Edits to a helical minibinder against a bacterial Hpt domain

The target is a bacterial protein containing an Hpt (histidine phosphotransfer) domain. Its binding site is a largely helical surface that mixes nonpolar side chains with acidic and basic ones.

Target sequence: MSPEYALPGPEMPVIDESRLMAEFGGDREILAELRDLFLDHAPPLFESIRQAIADREIDVIARDGHSLKGACATYGAPRLAMICKVVELAAKAGDWATIDQHQDQFVQEYEKVFEAIGNLSVT

The binder has 78 residues and meets the site with two helices. Starting sequence: SNNLPPATRGRIARLEVEKQRLKDEAIALVYEVMGVKRRIAAGEATPAVLAKKVRITDQVFEVGSKVLDVYMEIFALQ

Here is the predicted structure of the unmutated complex.
Amino acid sequence: MSPEYALPGPEMPVIDESRLMAEFGGDREILAELRDLFLDHAPPLFESIRQAIADREIDVIARDGHSLKGACATYGAPRLAMICKVVELAAKAGDWATIDQHQDQFVQEYEKVFEAIGNLSVT
Amino acid sequence: SNNLPPATRGRIARLEVEKQRLKDEAIALVYEVMGVKRRIAAGEATPAVLAKKVRITDQVFEVGSKVLDVYMEIFALQ
Repeated sequence: MSPEYALPGPEMPVIDESRLMAEFGGDREILAELRDLFLDHAPPLFESIRQAIADREIDVIARDGHSLKGACATYGAPRLAMICKVVELAAKAGDWATIDQHQDQFVQEYEKVFEAIGNLSVT
Repeated sequence: SNNLPPATRGRIARLEVEKQRLKDEAIALVYEVMGVKRRIAAGEATPAVLAKKVRITDQVFEVGSKVLDVYMEIFALQ
């Protein structure tokens, strides 16, 4: 992704449950805390980014895009993490065309992440 | 995976070691967040404790981002 904005292919899951279980599955307390950290931090960051795009506040997009990327990467939402990386880098480059191009995908992937989290609670 | 070139298998092995180190770091940081959260829940919500929670949470997210980068590199090599 270094100089180009590449997004993951369809093989990349919305929530990488296999990775979460492989990396942290032996520690239920860690998994619960990772989930809590995501649920506590992702929604306000998502709304901040959406509002900043509407308000054309590019520094907020870069800052909060970076933070949401980290939250997504930590919990195992790799597709949303990659979209946040694209939006963060575009914001740092002043590239509104790229930001606007990915806005709908950003919203859609965020919604998919929360749908997937809800489905995980139904074994 | 066993039919990968030897150099690629070697690179994956080194990335797995790095991933484990980063994972251990993340686990330690998450336990620190849990400890700070318990202090806040017990009424110790001073500015210093609140700032520590923010700092450690940012560190968790930074390490998590590095773990994902390593994971993605291993995935791409297979």

All structures and outcomes here are computed predictions, untested by experiment. Each mutant is built on, and compared with, the running best, initially the starting design.

With isoleucine in place of Phe61 and tryptophan in place of Gly64, the predicted verdict is a loss. Phe61 rests against target Leu37, His41, Gly70 and Ala71; isoleucine gives up Leu37 and Ala71 and picks up Ser67. Trp64 reaches target Phe24, but the effects of the two edits cannot be separated.

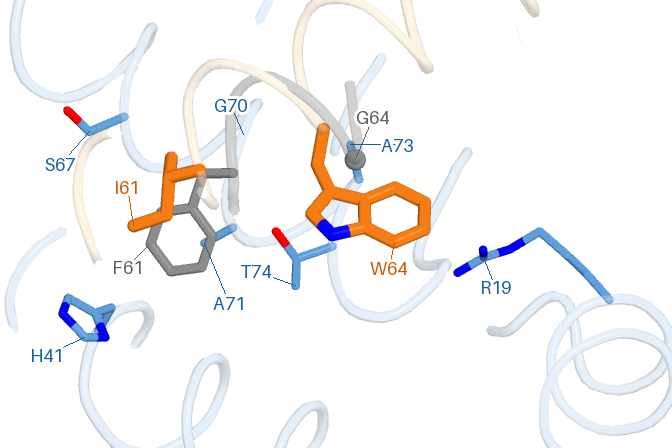
Isoleucine in place of Phe61 and tryptophan in place of Gly64 near target His41, Gly70 and Thr74, with old side chains gray, new ones orange and target residues blue. Dashes in these pictures mark polar contacts in a single prediction; the text goes by what most predictions agree on, which may be fewer bonds.

Isoleucine in place of Phe61, paired with asparagine in place of Tyr71, moves modelled binding downward. Ile61 keeps target Leu37 this time but again misses Ala71, while the short Asn71 loses the tyrosine's contact with target Arg19. Either could contribute.

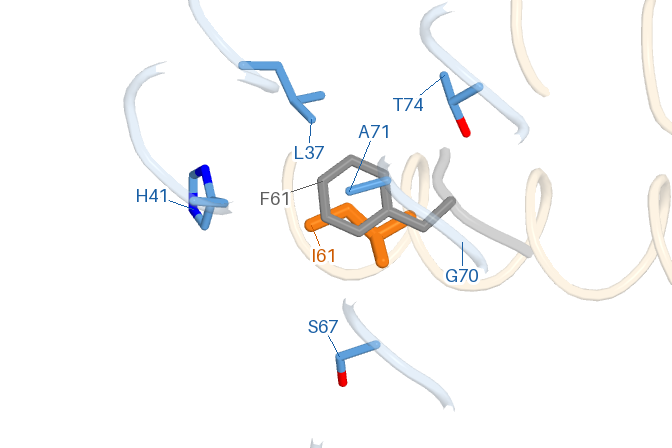
Isoleucine in place of Phe61, with target Leu37, His41 and Ala71.

Glycine in place of Lys19 brings essentially no predicted change from the running best. The lysine's salt bridge to target Glu23 disappears, but binder Lys23, one turn along the first helix, forms its own and may compensate.

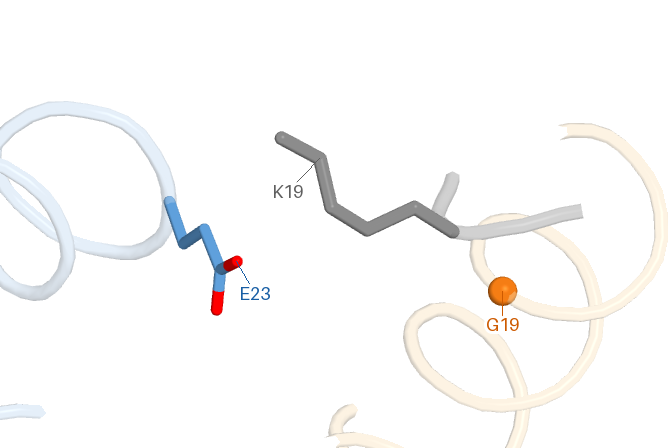
Glycine in place of Lys19, with target Glu23.

The mutant with histidine in place of Phe61 is predicted to be a far weaker binder. The smaller, more polar ring still meets target His41, Gly70 and Ala71 but loses Leu37. This single edit suggests that the pocket favors a large nonpolar ring.

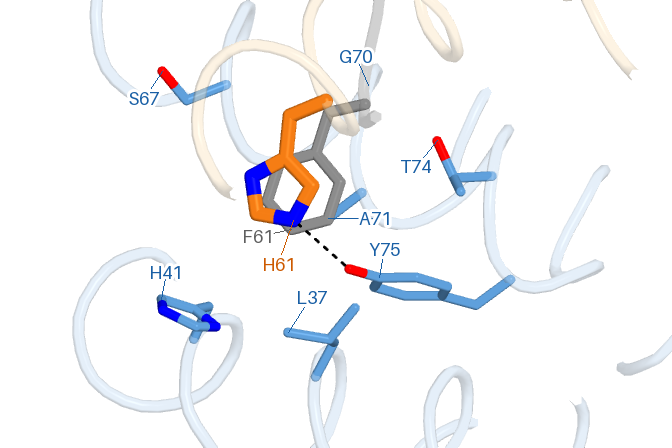
Histidine in place of Phe61, with target Leu37, His41, Gly70 and Ala71.

Leucine in place of Val33 together with tyrosine in place of Phe61 is predicted to be detrimental. Leu33 makes fuller contact with target Leu37, and Tyr61 trades packing against Leu37 and His41 for hydrogen bonds to the former's backbone and to the latter. Burying a hydroxyl may cost more than those bonds return, though neither edit is isolated.

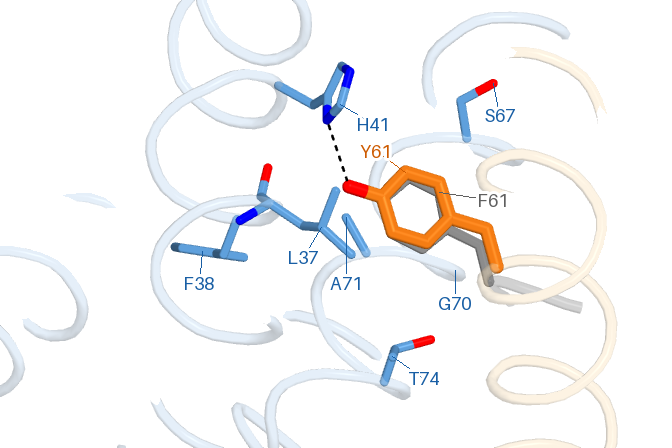
Tyrosine in place of Phe61, with target Leu37, Phe38 and His41.

Glutamate in place of both Ser65 and Asp69 registers as a predicted gain. The serine only grazes the target, whereas Glu65 lies against target Lys69 and Ala73 and forms a salt bridge with the lysine. Binder position 69 has no lasting contact before or after, so the new charge pair is the likelier cause, though unproven. This mutant becomes the running best.

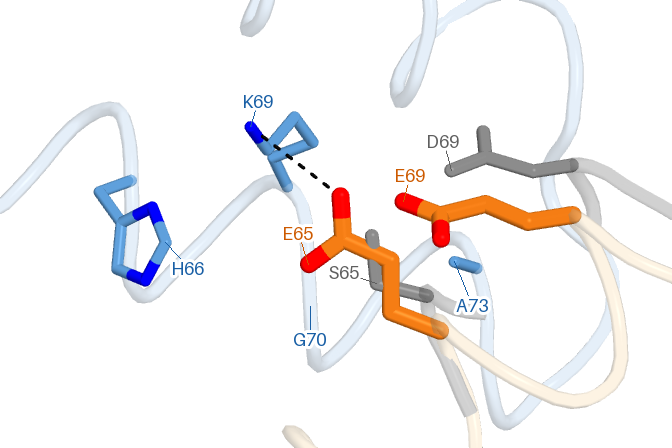
Glutamate in place of Ser65 and Asp69, with target His66, Lys69 and Ala73.

Asparagine in place of Lys37 lowers modelled binding. The lysine lies along target Glu33 and forms a salt bridge with it, while asparagine offers only a hydrogen bond. A short, neutral side chain probably suits this acidic patch less well.

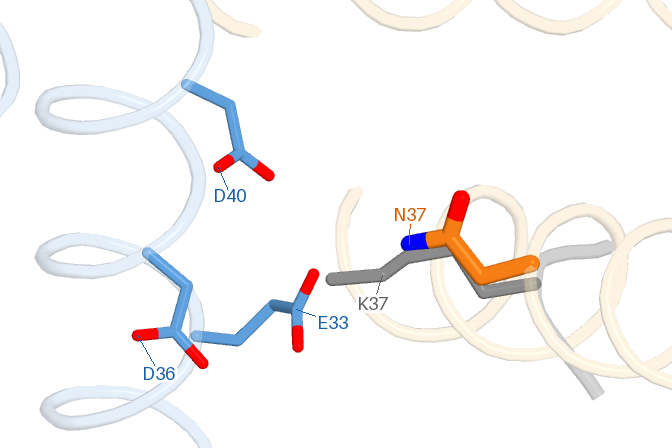
Asparagine in place of Lys37, with target Glu33, Asp36 and Asp40.

Lysine in place of Glu65 with methionine in place of Leu68 leaves predicted binding about level with the running best. The salt bridge to target Lys69 goes, and position 65 gains a backbone hydrogen bond to target Thr74. Met68 leaves target Ala73 and spreads over Leu20, Glu23, Phe24 and Thr74, which may offset the lost charge pair.

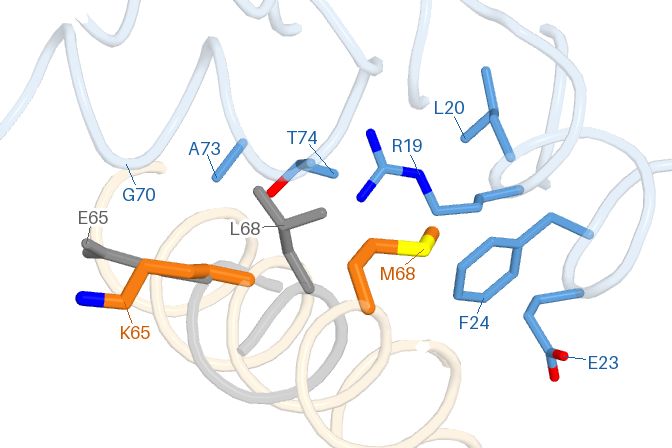
Lysine in place of Glu65 and methionine in place of Leu68, with target Leu20, Phe24 and Thr74.

With tyrosine in place of Val60 and leucine in place of Glu65, the binder is expected to be much weaker. Tyr60 presses against target Leu34, Leu37 and Thr74, which valine only brushes, and Leu65 cannot form the salt bridge to target Lys69. Binder Phe61 also loses target Leu37, so the added bulk may crowd its neighbor.

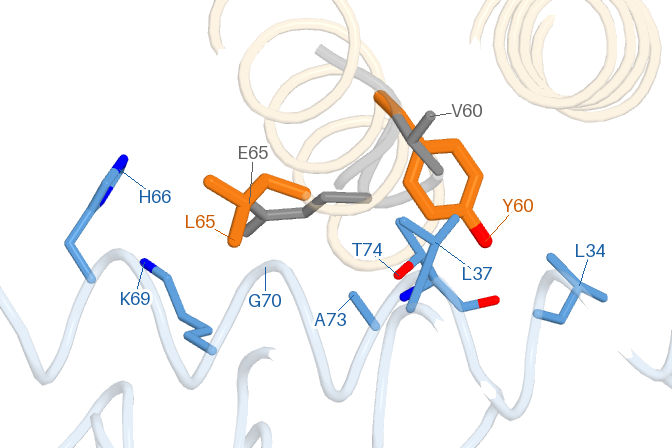
Tyrosine in place of Val60 and leucine in place of Glu65, with target Leu34, Leu37 and Lys69.

Tryptophan in place of Tyr31 is predicted to be roughly neutral. The hydrogen bond to target Asp27 is lost, but the ring stays on target Ile30 and adds Glu29. That hydrogen bond appears dispensable.

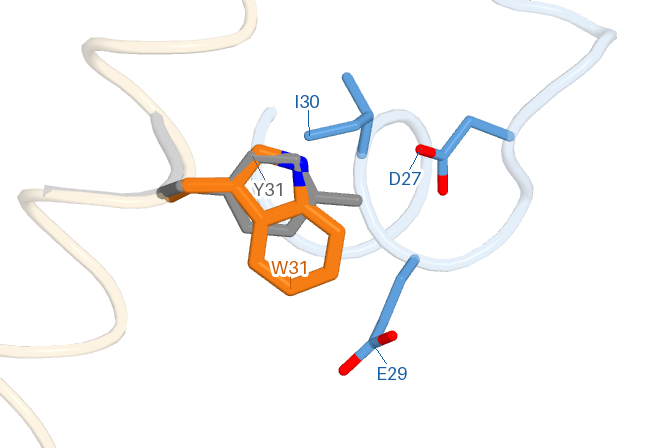
Tryptophan in place of Tyr31, with target Asp27, Glu29 and Ile30.

For leucine in place of Thr57 with lysine in place of Leu68, the computed result is a loss. Leu57 adds target Leu37 to its contact with His41, and Lys68 retains target Arg19 and Ala73. A positive charge beside that arginine may be unfavorable, but the pairing leaves the cause open.

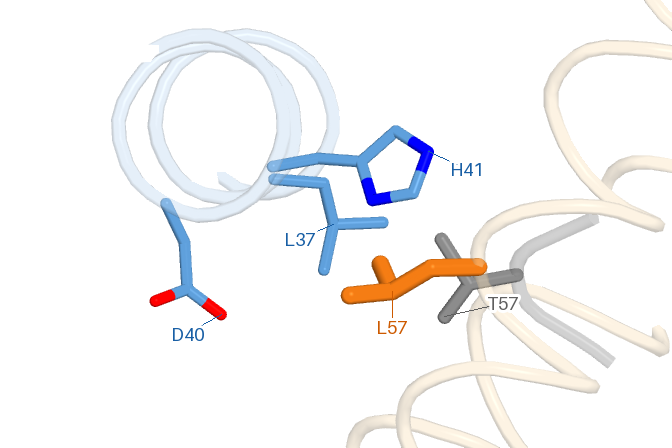
Leucine in place of Thr57, with target Leu37, Asp40 and His41.

Arginine in place of Lys37 also shifts modelled binding down. It keeps both the packing and the salt bridge with target Glu33, so the contacts do not explain the result. Taken with the asparagine mutant, it suggests that positive charge alone does not account for the preference for lysine.

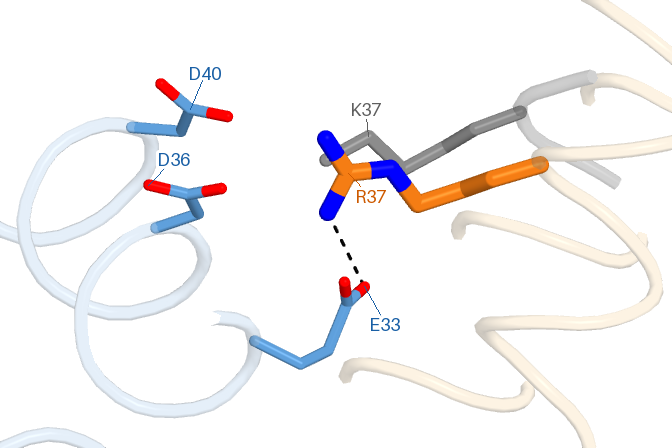
Arginine in place of Lys37, with target Glu33, Asp36 and Asp40.

Valine in place of Phe61 is a large predicted regression from the running best. Here Phe61 contacts target Leu37, His41, Gly70, Ala71 and Thr74, whereas the mutant cannot be placed reliably on the target at all. Valine is presumably too small to fill the pocket.

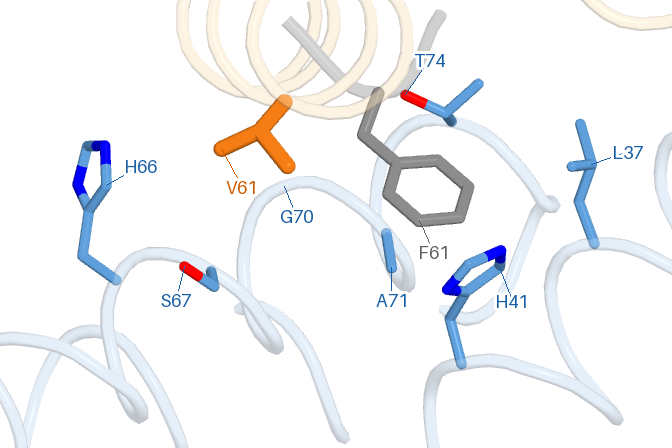
Valine in place of Phe61, with target Leu37, His41, Ala71 and Thr74.

The mutant with asparagine in place of Gly64 is a weaker binder in the prediction. Asn64 sits against target Ala73 and Thr74, which glycine scarcely reaches, but binder Phe61 loses target Leu37 and binder Ile27 loses target Ile30. A side chain this large may push the binder off its other contacts.

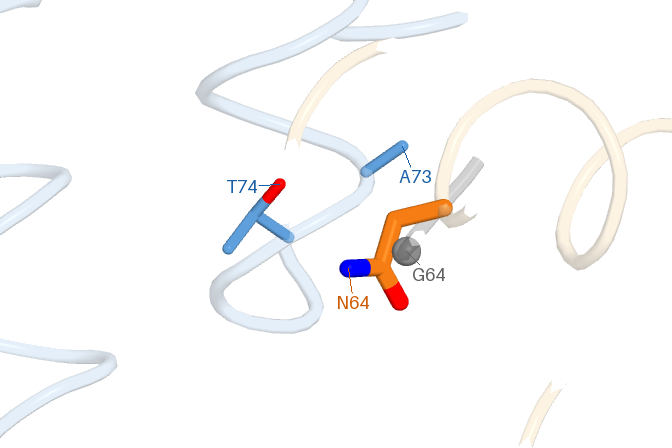
Asparagine in place of Gly64, with target Ala73 and Thr74.

Alanine in place of Val49 is predicted to benefit binding. Neither residue makes lasting contact with the target, so any effect is probably indirect. Elsewhere, binder Lys23 meets target Phe24, binder Asp58 hydrogen-bonds to target His41, and binder Tyr31 switches its hydrogen bond from target Asp27 to Glu29, while binder Lys37 and Glu65 lose some packing. These shifts do not clearly explain the gain. The edit is carried forward into the running best.

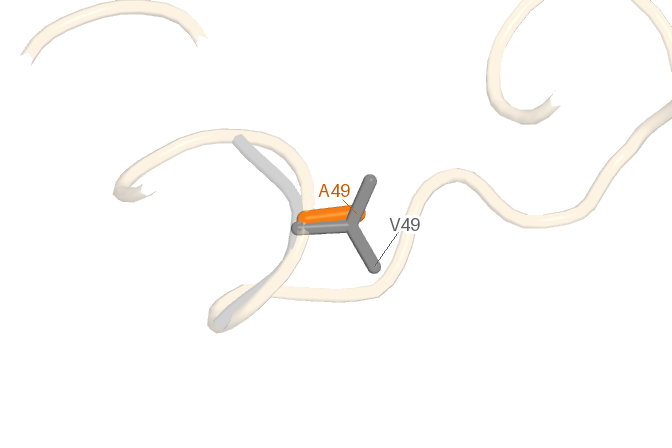
Alanine in place of Val49, with the earlier binder overlaid on the new pose and no target residue near enough to draw.

Glutamate in place of Arg11 with alanine in place of Gly64 comes out about even in the model. Position 11 stays clear of the target, and Ala64, like glycine, only skims target Thr74. A methyl group seems to fit where the larger asparagine does not.

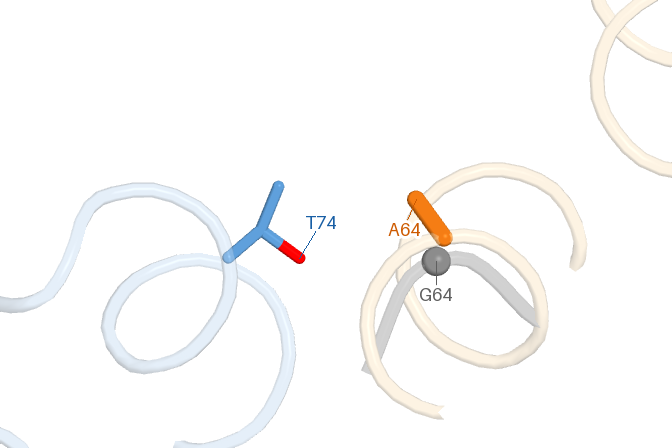
Alanine in place of Gly64, with target Thr74.

Isoleucine in place of Phe61 with lysine in place of Glu62 sends predicted binding sharply downward, and no reliable bound arrangement emerges. The edits remove the ring that contacts target Leu37, Phe38, His41, Ala71 and Thr74, and the glutamate that hydrogen-bonds to target His66. Their separate shares are unknown.

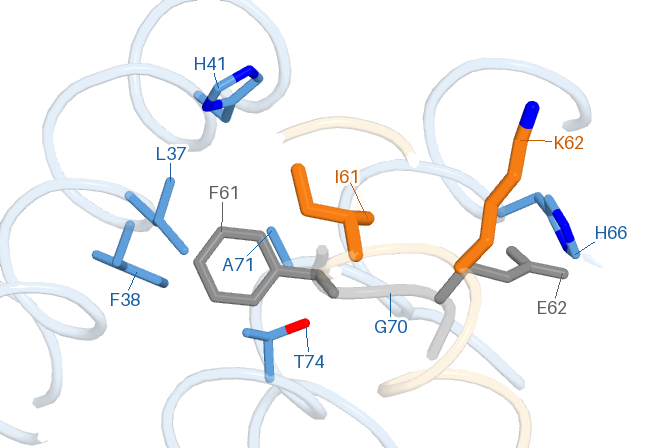
Isoleucine in place of Phe61 and lysine in place of Glu62, with target Leu37, Phe38, His41 and His66.

The overall best design carries alanine in place of Val49 and glutamate in place of Ser65 and Asp69. It is predicted to bind far better than the starting design, with a confidently modelled interface.

Final sequence: SNNLPPATRGRIARLEVEKQRLKDEAIALVYEVMGVKRRIAAGEATPAALAKKVRITDQVFEVGEKVLEVYMEIFALQ

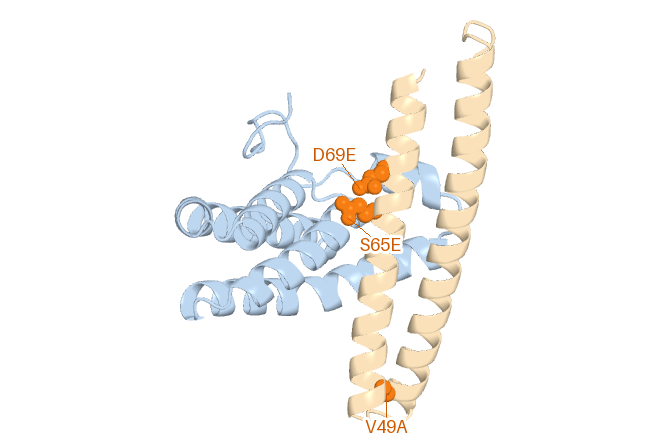
The whole final complex, with the target pale blue, the binder pale orange and side chains that differ from the start as orange spheres.

The predictions favor, above all, phenylalanine at binder position 61, set among target Leu37, Phe38, His41, Ala71 and Thr74; every mutant that replaces it fares worse. Nearby, they favor glycine or alanine at 64 and, more tentatively, valine at 60, glutamate at 62 facing target His66, and glutamate at 65 facing target Lys69. Leucine or perhaps methionine at 68 and tyrosine at 71 cover target Arg19. Away from the interface, alanine is preferred to valine at 49.

On the binder's first helix, the predictions favor lysine at 37 opposite target Glu33 and accept either tyrosine or tryptophan at 31 against target Ile30. Binder Ile27 and Val30 also contact that isoleucine but are untested, while binder Lys19 appears expendable. The changes to avoid are a smaller or more polar residue at 61, asparagine or arginine at 37, and added bulk beside Phe61, where new contacts can come at the expense of its hold on target Leu37.